# Nanobody substitutions against PTS fructose transporter subunit IIA

Target, PTS fructose transporter subunit IIA from Gammaproteobacteria: MAVNLLLVTHGRIGAEILDSARATFGGELPMLCNSVPISHDCEPDTVIAEIQRLVDALADNTELLILTDLYGATPCNITHHYAHHAKINIIAGVNLPMVIRLLNYSHASTDELINKAISGGREGILVV

Starting nanobody, numbered sequentially along the chain: QVQLVESGGGLVQAGASLRLSCAASGSINDDDVVYVGWYRQAPGKQRELVAAIWASSGYINYADSVKGRFTISRDRAKNMVYLQMNSLKPEDTAVYYCNFRLEVGPLFWDSWGQGTQVTVSS

Structure prediction before any mutation:
Amino acid sequence: MAVNLLLVTHGRIGAEILDSARATFGGELPMLCNSVPISHDCEPDTVIAEIQRLVDALADNTELLILTDLYGATPCNITHHYAHHAKINIIAGVNLPMVIRLLNYSHASTDELINKAISGGREGILVV
Amino acid sequence: QVQLVESGGGLVQAGASLRLSCAASGSINDDDVVYVGWYRQAPGKQRELVAAIWASSGYINYADSVKGRFTISRDRAKNMVYLQMNSLKPEDTAVYYCNFRLEVGPLFWDSWGQGTQVTVSS
């Protein structure tokens, strides 16, 4: 069972997080990762179509973990469209520590990856 | 505080084989190991992943350029990591670095060896 990552964020937040993570893995990520930017003036149907293309391209026995930045209602709160999809799990509050933790445990089960994402994101926030 | 020492590099002709070894020493808690692997850096290029073993899943990743020719293996009892390199090509010429990634509290730490030179002549 494989898990693919999709970052759905305001602007290029997701793309920049993936670029930063890629540098720590020698230029190649150990999971299939994509990002979909949501602009201020986005058309929801266009963004849904882009996400749907990625969902339709999922290989057999592959699940999708969607990471978003802010939980809540916006004109582009599109990931709720997938809230009840059997192969899709959604986590809000993405940060770089969350993504690094996920990648460090690539090829783990979906349930373990969700737990690692939550713990990685929370534990990566420290007073120094 | 993991110390890594690579060995097994050298000068060989195209088509030859080499086996690289990485001896890990120091305070290693096996449960903290995220992955072990080999990277390489050719002159004028960025360091790139060659092969890695993810510790928890046992998954092995190879760069496309080395699939079918290189094999990574790990002896956990001896704290050794190996890279068997077969059918070597001039483009495999690089310094090869052993890498352990360790989970340290909420963070991670990469340990690197000093590197071993592999030179493949045509």
């Amino acid at each position: 069972m494989a898990v693919n990552l999709l970052l759905v964020t305001h602007g290029r937040i997701g793309a920049e997080i993936l670029d930063s993570a890629r540098a720590t893995f020698g230029g190649e990520l150990p999971m299939l990762c994509n990002s979909v930017p949501i602009s201020h003036d986005c058309e929801p149907d266009t963004v849904i179509a882009e996400i749907q293309r990625l969902v339709d391209a999922l290989a057999d026995n592959t699940e999708l973990l969607i990471l978003t930045d802010l939980y809540g209602a916006t004109p582009c709160n599109i990931t709720h469209h997938y809230a009840h999809h059997a192969k899709i799990n959604i986590i809000a509050g993405v940060n770089l520590p969350m993504v690094i933790r996920l990648l460090n445990y690539s090829h783990a089960s979906t349930d373990e990856l969700i737990n690692k994402a939550i713990s990685g994101g929370r534990e990566g926030i420290l007073v120094v | 505080q993991v110390q890594l020492v690579e060995s097994g590099g050298g000068l060989v002709q195209a088509g030859a084989s080499l086996r690289l070894s990485c001896a890990a020493s120091g305070s290693i808690n096996d449960d903290d190991v995220v992955y072990v692997g080999w990277y390489r850096q050719a002159p004028g290029k960025q360091r790139e992943l060659v092969a890695a073993i993810w510790a928890s899943s046992g998954y092995i990743n190879y760069a496309d350029s080395v699939k079918g020719r290189f094999t990574i293996s790990r002896d956990r009892a001896k704290n050794m990591v190996y890279l068997q390199m077969n059918s070597l090509k001039p483009e495999d010429t690089a310094v090869y670095y052993c890498n352990f990634r360790l989970e340290v509290g909420p963070l991670f730490w990469d340990s690197w060896g000093q590197g071993t030179q592999v030179t493949v002549s045509s």

All structures and binding changes were computed, not measured, and reflect how a structure prediction model rated each variant's interface.

## Val34Thr

Val34Thr in CDR1 was predicted to impair binding, so the starting design was kept. Valine had packed against target Asn104, but with threonine the model found no reliable pose. The two side chains are similar in shape, which suggests that a hydroxyl was a poor replacement for a methyl here.

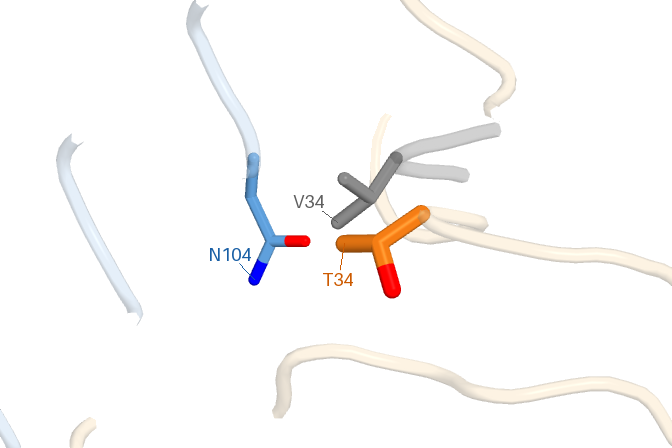
Val34Thr beside target Asn104, with the old side chain in gray, the new one in orange and the target in blue. These views use one predicted model apiece and draw its polar contacts as dashes; only those that persist from model to model count as bonds in the text.

## Arg101Ile

Arg101Ile in CDR3 gave a large predicted gain and became the best design so far. The binder's arginine had hydrogen-bonded to target Asn104 and the backbone of Thr24, whereas isoleucine packed against target Phe25. A branched hydrocarbon probably suited that aromatic ring better than a long, charged side chain.

The surrounding interface also rearranged. Binder Tyr35 gained a hydrogen bond to the backbone of target Phe25. Binder Tyr59 left target His107 to hydrogen-bond with Glu28, against which binder Asn61 now packed, and binder Glu103 lost its contacts with target Tyr105.

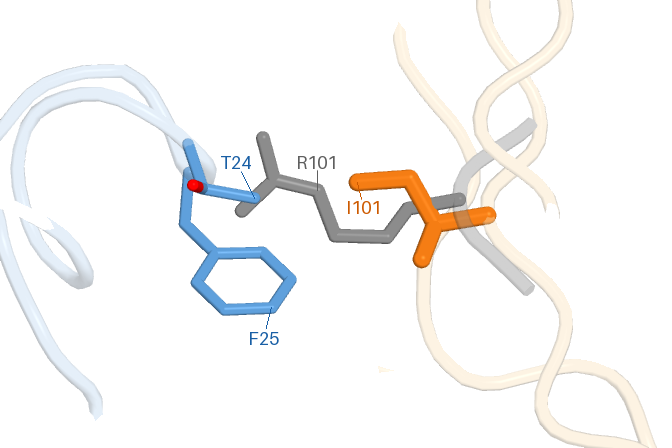
Arg101Ile near target Thr24 and Phe25, with the old binder laid onto the new pose.

## Tyr35Phe

With Tyr35Phe in CDR1, the nanobody was more likely to bind, by the model, and the substitution was carried forward. Phenylalanine gave up the hydrogen bond to the backbone of target Phe25 but still packed on that residue, while binder Phe108 gained contact with target Thr24. The ring, rather than its hydroxyl, appeared to be the useful part.

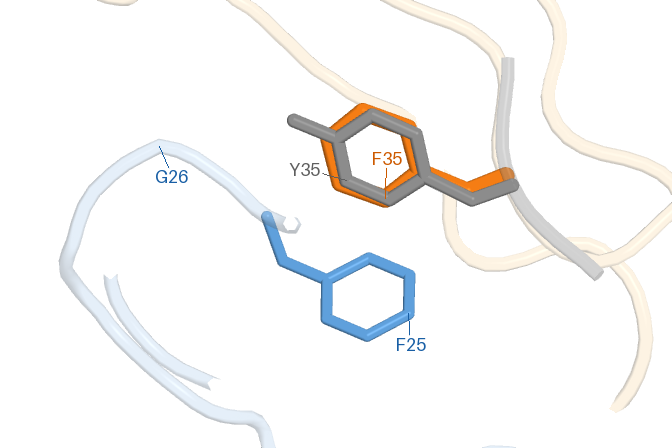
Tyr35Phe beside target Phe25 and Gly26.

## Asp110Glu

Asp110Glu in CDR3 left predicted binding essentially unchanged and was not adopted. Neither acidic side chain made lasting contact with the target.

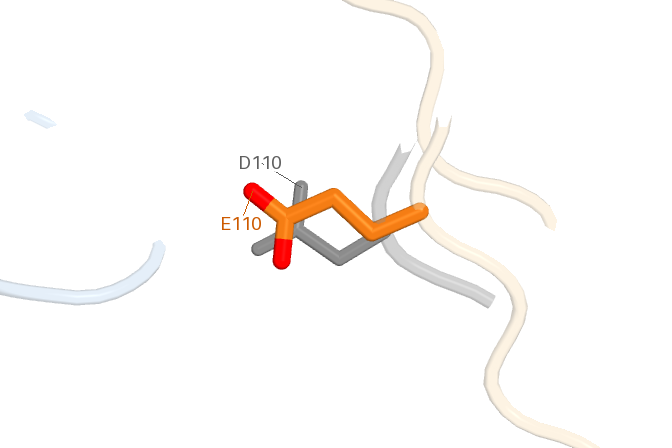
Asp110Glu, with no target residue close enough to be drawn.

## Tyr59Ala

Tyr59Ala in CDR2 brought a predicted loss and was dropped. Tyrosine had hydrogen-bonded to Glu28 and packed on Pro30, both in a target loop. Alanine, with neither ring nor hydroxyl, kept neither contact. A new hydrogen bond from binder Ser56 to the backbone of target Asn104 apparently did not compensate.

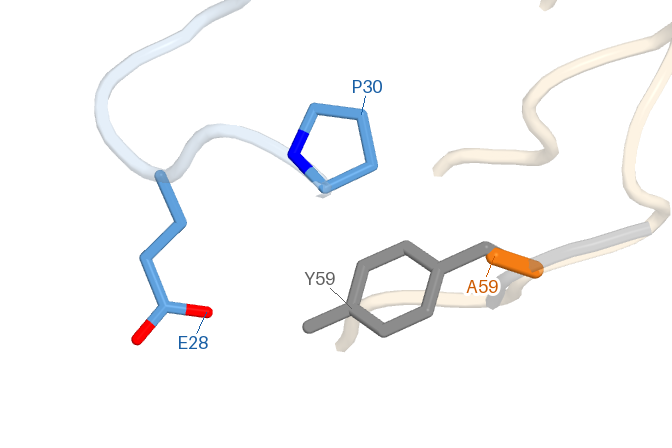
Tyr59Ala near target Glu28 and Pro30.

## Tyr59Leu + Gly105Thr + Pro106Asn

Tyr59Leu + Gly105Thr + Pro106Asn was predicted to impair binding severely and was set aside. No dependable pose emerged. In the best design so far, Tyr59 had engaged target Glu28 and Pro30, while in CDR3 Gly105 had grazed target Arg101 and Glu123 and Pro106 had rested on target Leu126. Replacing both glycine and proline could have reshaped the loop, but the three effects could not be separated.

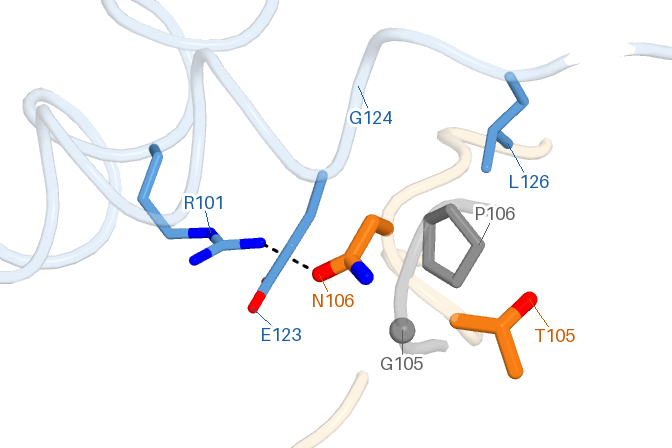
Pro106Asn and Gly105Thr near target Arg101, Glu123, Gly124 and Leu126.

## Val104Ser + Trp109Tyr + Asp110Glu

A predicted gain followed Val104Ser + Trp109Tyr + Asp110Glu, making this variant the best design so far. None of these CDR3 positions held a steady target contact before or after, so the contacts did not explain the result. Asp110Glu had been neutral alone, and no single substitution could be credited.

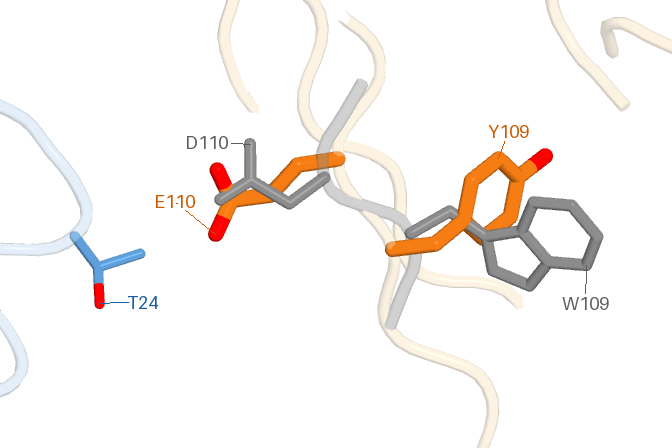
Asp110Glu and Trp109Tyr, with target Thr24.

## Trp54Tyr

Trp54Tyr in CDR2 made the nanobody much less likely to bind, by the model, and tryptophan was retained. It had packed against target Phe25, Pro30 and Leu103, whereas the tyrosine variant could not be placed with confidence. A single ring with a polar tip was probably unable to cover this hydrophobic patch as the fused indole rings had.

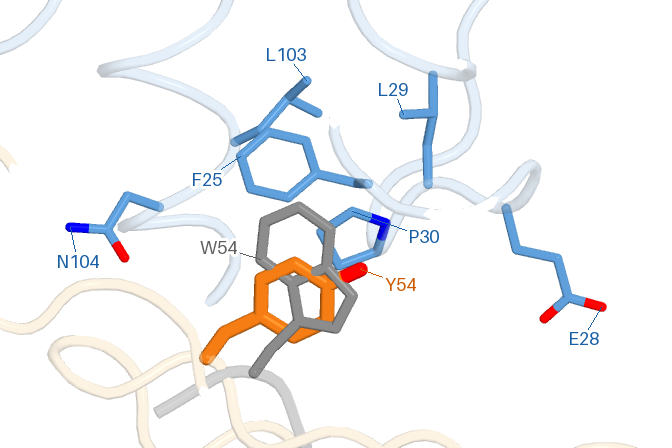
Trp54Tyr among target Phe25, Glu28, Leu29, Pro30, Leu103 and Asn104.

## Trp54Asn

Trp54Asn produced a large predicted loss and was also discarded. Again the pose was uncertain. A small polar amide offered little to replace tryptophan's packing on target Phe25, Pro30 and Leu103, consistent with a need for broad nonpolar surface.

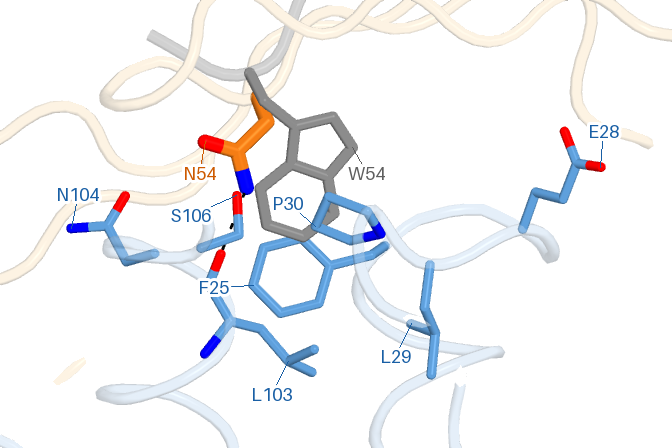
Trp54Asn with target Phe25, Pro30, Leu103 and neighboring residues.

## Tyr59Trp + Phe108Tyr + Glu110Gln

The model predicted that Tyr59Trp + Phe108Tyr + Glu110Gln would impair binding, and the variant was not kept. Trp59 lay against target Glu28, Leu29 and Pro30 but lacked tyrosine's hydrogen bond to Glu28. In CDR3, Phe108 had packed on target Thr24 and Ile100, whereas Tyr108 only brushed Thr24. Position 110 stayed out of contact, and binder Ser56 gained packing on target Asn104. Either aromatic swap might have caused the loss.

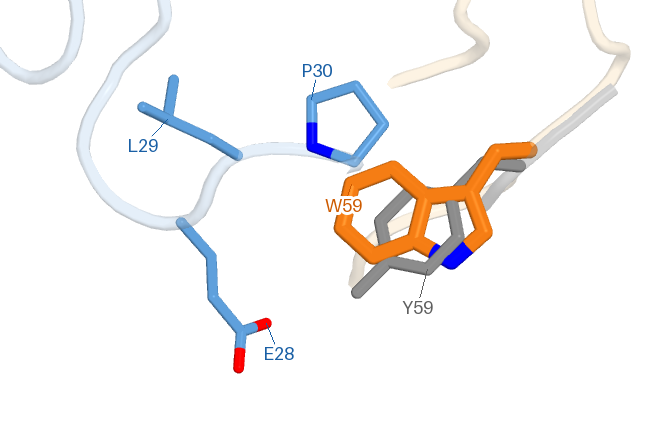
Tyr59Trp beside target Glu28, Leu29 and Pro30.

## Ser57Thr

Ser57Thr in CDR2 led to a predicted loss, so serine stayed. Both side chains packed on target His107, leaving no clear explanation in the contacts.

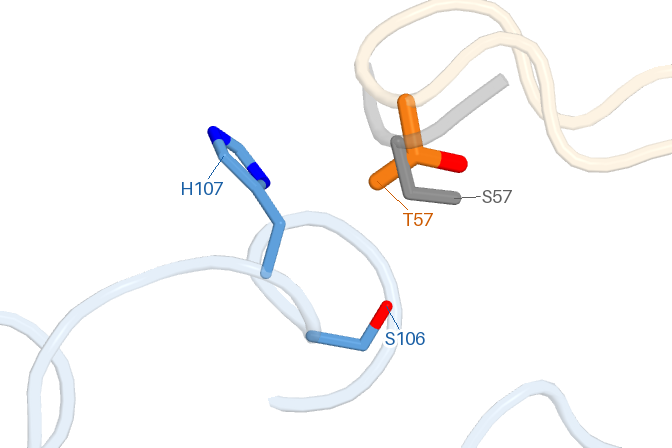
Ser57Thr near target Ser106 and His107.

## Tyr59Glu + Gly105Ala + Phe108Leu

The variant Tyr59Glu + Gly105Ala + Phe108Leu was far less likely to bind, by the model, and was dropped. Glu59 lost tyrosine's contacts and may have been repelled by target Glu28. In the best design so far, the Gly105 backbone had hydrogen-bonded to target Arg101, but Ala105 only grazed Arg101 and Glu123. Leu108 kept target Ile100 and lost Thr24. Packing of binder Tyr39 on target Gly26 and of binder Asn61 on target Glu28 also disappeared, so the loss could not be assigned to one position.

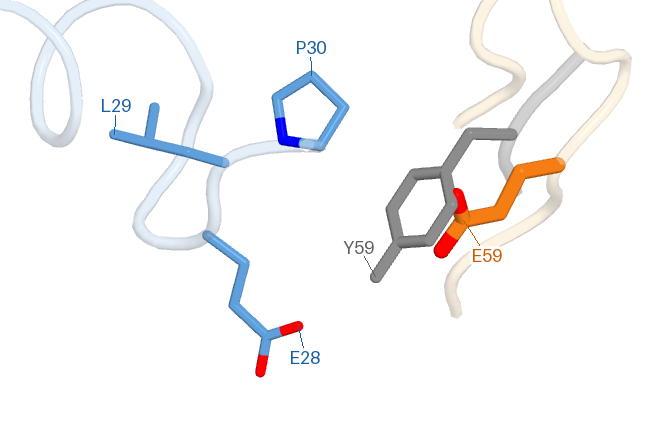
Tyr59Glu near target Glu28, Leu29 and Pro30.

## Trp54Phe + Ser57Thr + Glu103Gln

Trp54Phe + Ser57Thr + Glu103Gln caused a large predicted loss and was not carried forward. Phe54 kept target Phe25 and Pro30 but no longer reached Leu103, and Thr57 still touched target His107. In CDR3, Glu103 had packed against target Arg101 and formed a salt bridge with it, while neutral Gln103 made only a hydrogen bond. Ser57Thr had been unfavorable alone, and the smaller ring and missing charge plausibly added to the cost.

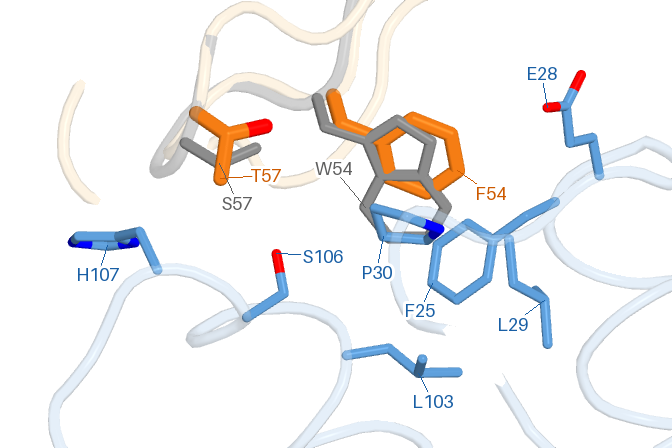
Trp54Phe and Ser57Thr with target Phe25, Pro30, Leu103, His107 and neighboring residues.

## Gly105Ser

Gly105Ser in CDR3 was predicted to impair binding, and glycine remained. Serine hydrogen-bonded to target Glu123, but the backbone hydrogen bond to target Arg101 was gone. Glycine can adopt backbone angles that other residues resist, which may have allowed that bond.

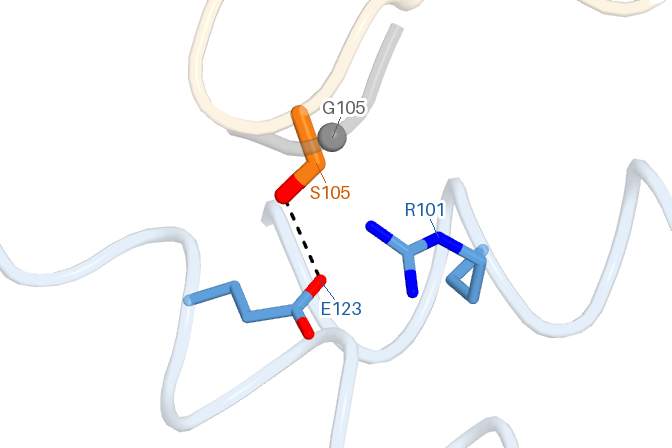
Gly105Ser near target Arg101 and Glu123.

## Val34Thr + Ser56Gln + Gly105Asp

For Val34Thr + Ser56Gln + Gly105Asp, the predicted loss was large, and the best design so far stood. Thr34 kept valine's packing on target Phe25 and Asn104. In CDR2, Ser56 had only skimmed target Asn104 and Tyr105, whereas Gln56 packed on both and hydrogen-bonded to Asn104 through its backbone. Binder Trp54, Ala55 and Ser57 also gained contacts with Asn104.

However, Asp105 lost the bond to target Arg101, and binder Tyr39, Asn61 and Phe108 let go of target Gly26, Glu28 and Ile100, respectively. Contacts clustered around one residue apparently did not offset losses across the interface, though no one substitution could be blamed.

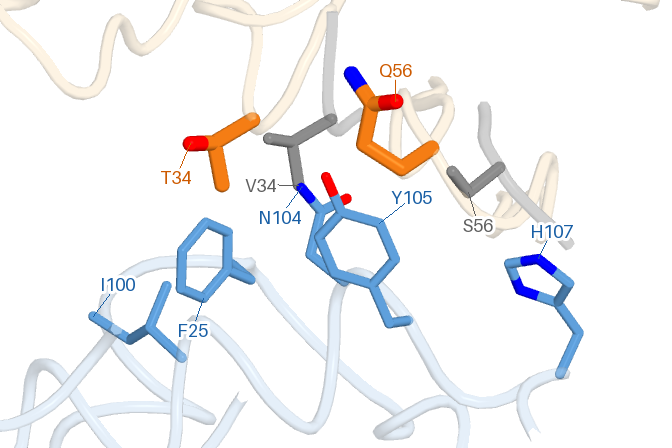
Val34Thr and Ser56Gln with target Phe25, Ile100, Asn104, Tyr105 and His107.

## Gly105Met

Gly105Met left the nanobody less likely to bind, by the model, and was not adopted. Methionine packed on target Glu123, and binder Trp54 gained contact with target Asn104. As with every replacement of this glycine, the backbone hydrogen bond to target Arg101 was absent, suggesting that it mattered more than added side-chain contact.

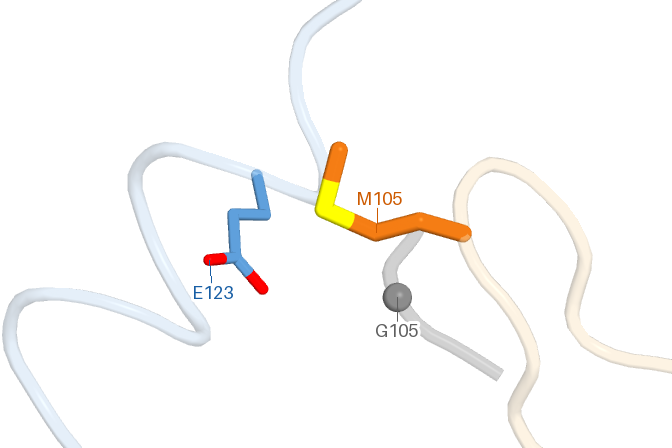
Gly105Met beside target Glu123.

## Final design

The best design overall carried Tyr35Phe + Arg101Ile + Val104Ser + Trp109Tyr + Asp110Glu. It showed a large predicted gain over the start, with a confidently modelled interface.

Final sequence: QVQLVESGGGLVQAGASLRLSCAASGSINDDDVVFVGWYRQAPGKQRELVAAIWASSGYINYADSVKGRFTISRDRAKNMVYLQMNSLKPEDTAVYYCNFILESGPLFYESWGQGTQVTVSS

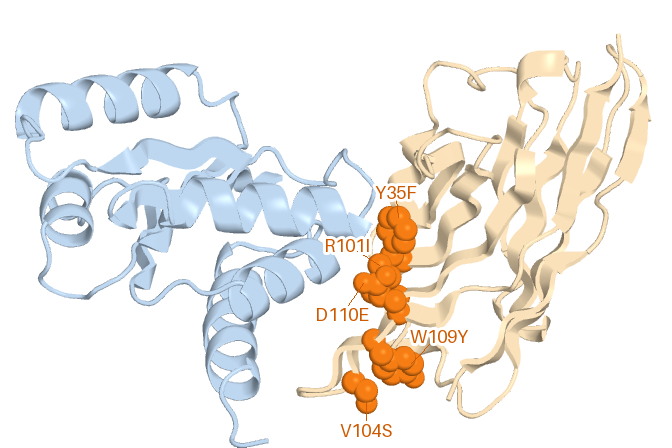
The final complex, with the target in pale blue, the binder in pale orange and side chains that differ from the start as orange spheres.

## What the predictions favored

The predictions favored nonpolar packing around target Phe25, supplied by binder Val34, Phe35, Trp54 and Ile101. Isoleucine was strongly preferred to arginine at 101, and phenylalanine to tyrosine at 35. Position 54 called for the full tryptophan ring system, which also reached target Pro30 and Leu103. Binder Phe108 covered target Thr24 and Ile100, and framework Tyr39 and Leu49 rested on target Gly26.

Around this core, the model favored Tyr59, with a hydroxyl for target Glu28 and a ring for Pro30, and a small Ser57 beside target His107. Target Arg101 was met by the negative charge of binder Glu103 and the backbone of Gly105. The support for Glu103 and Phe108 was less direct, since they were changed only in combinations.

The predictions argued against shrinking Trp54, replacing Tyr59, putting threonine at 34 or 57, or adding a side chain at 105, even when the replacement made new contacts.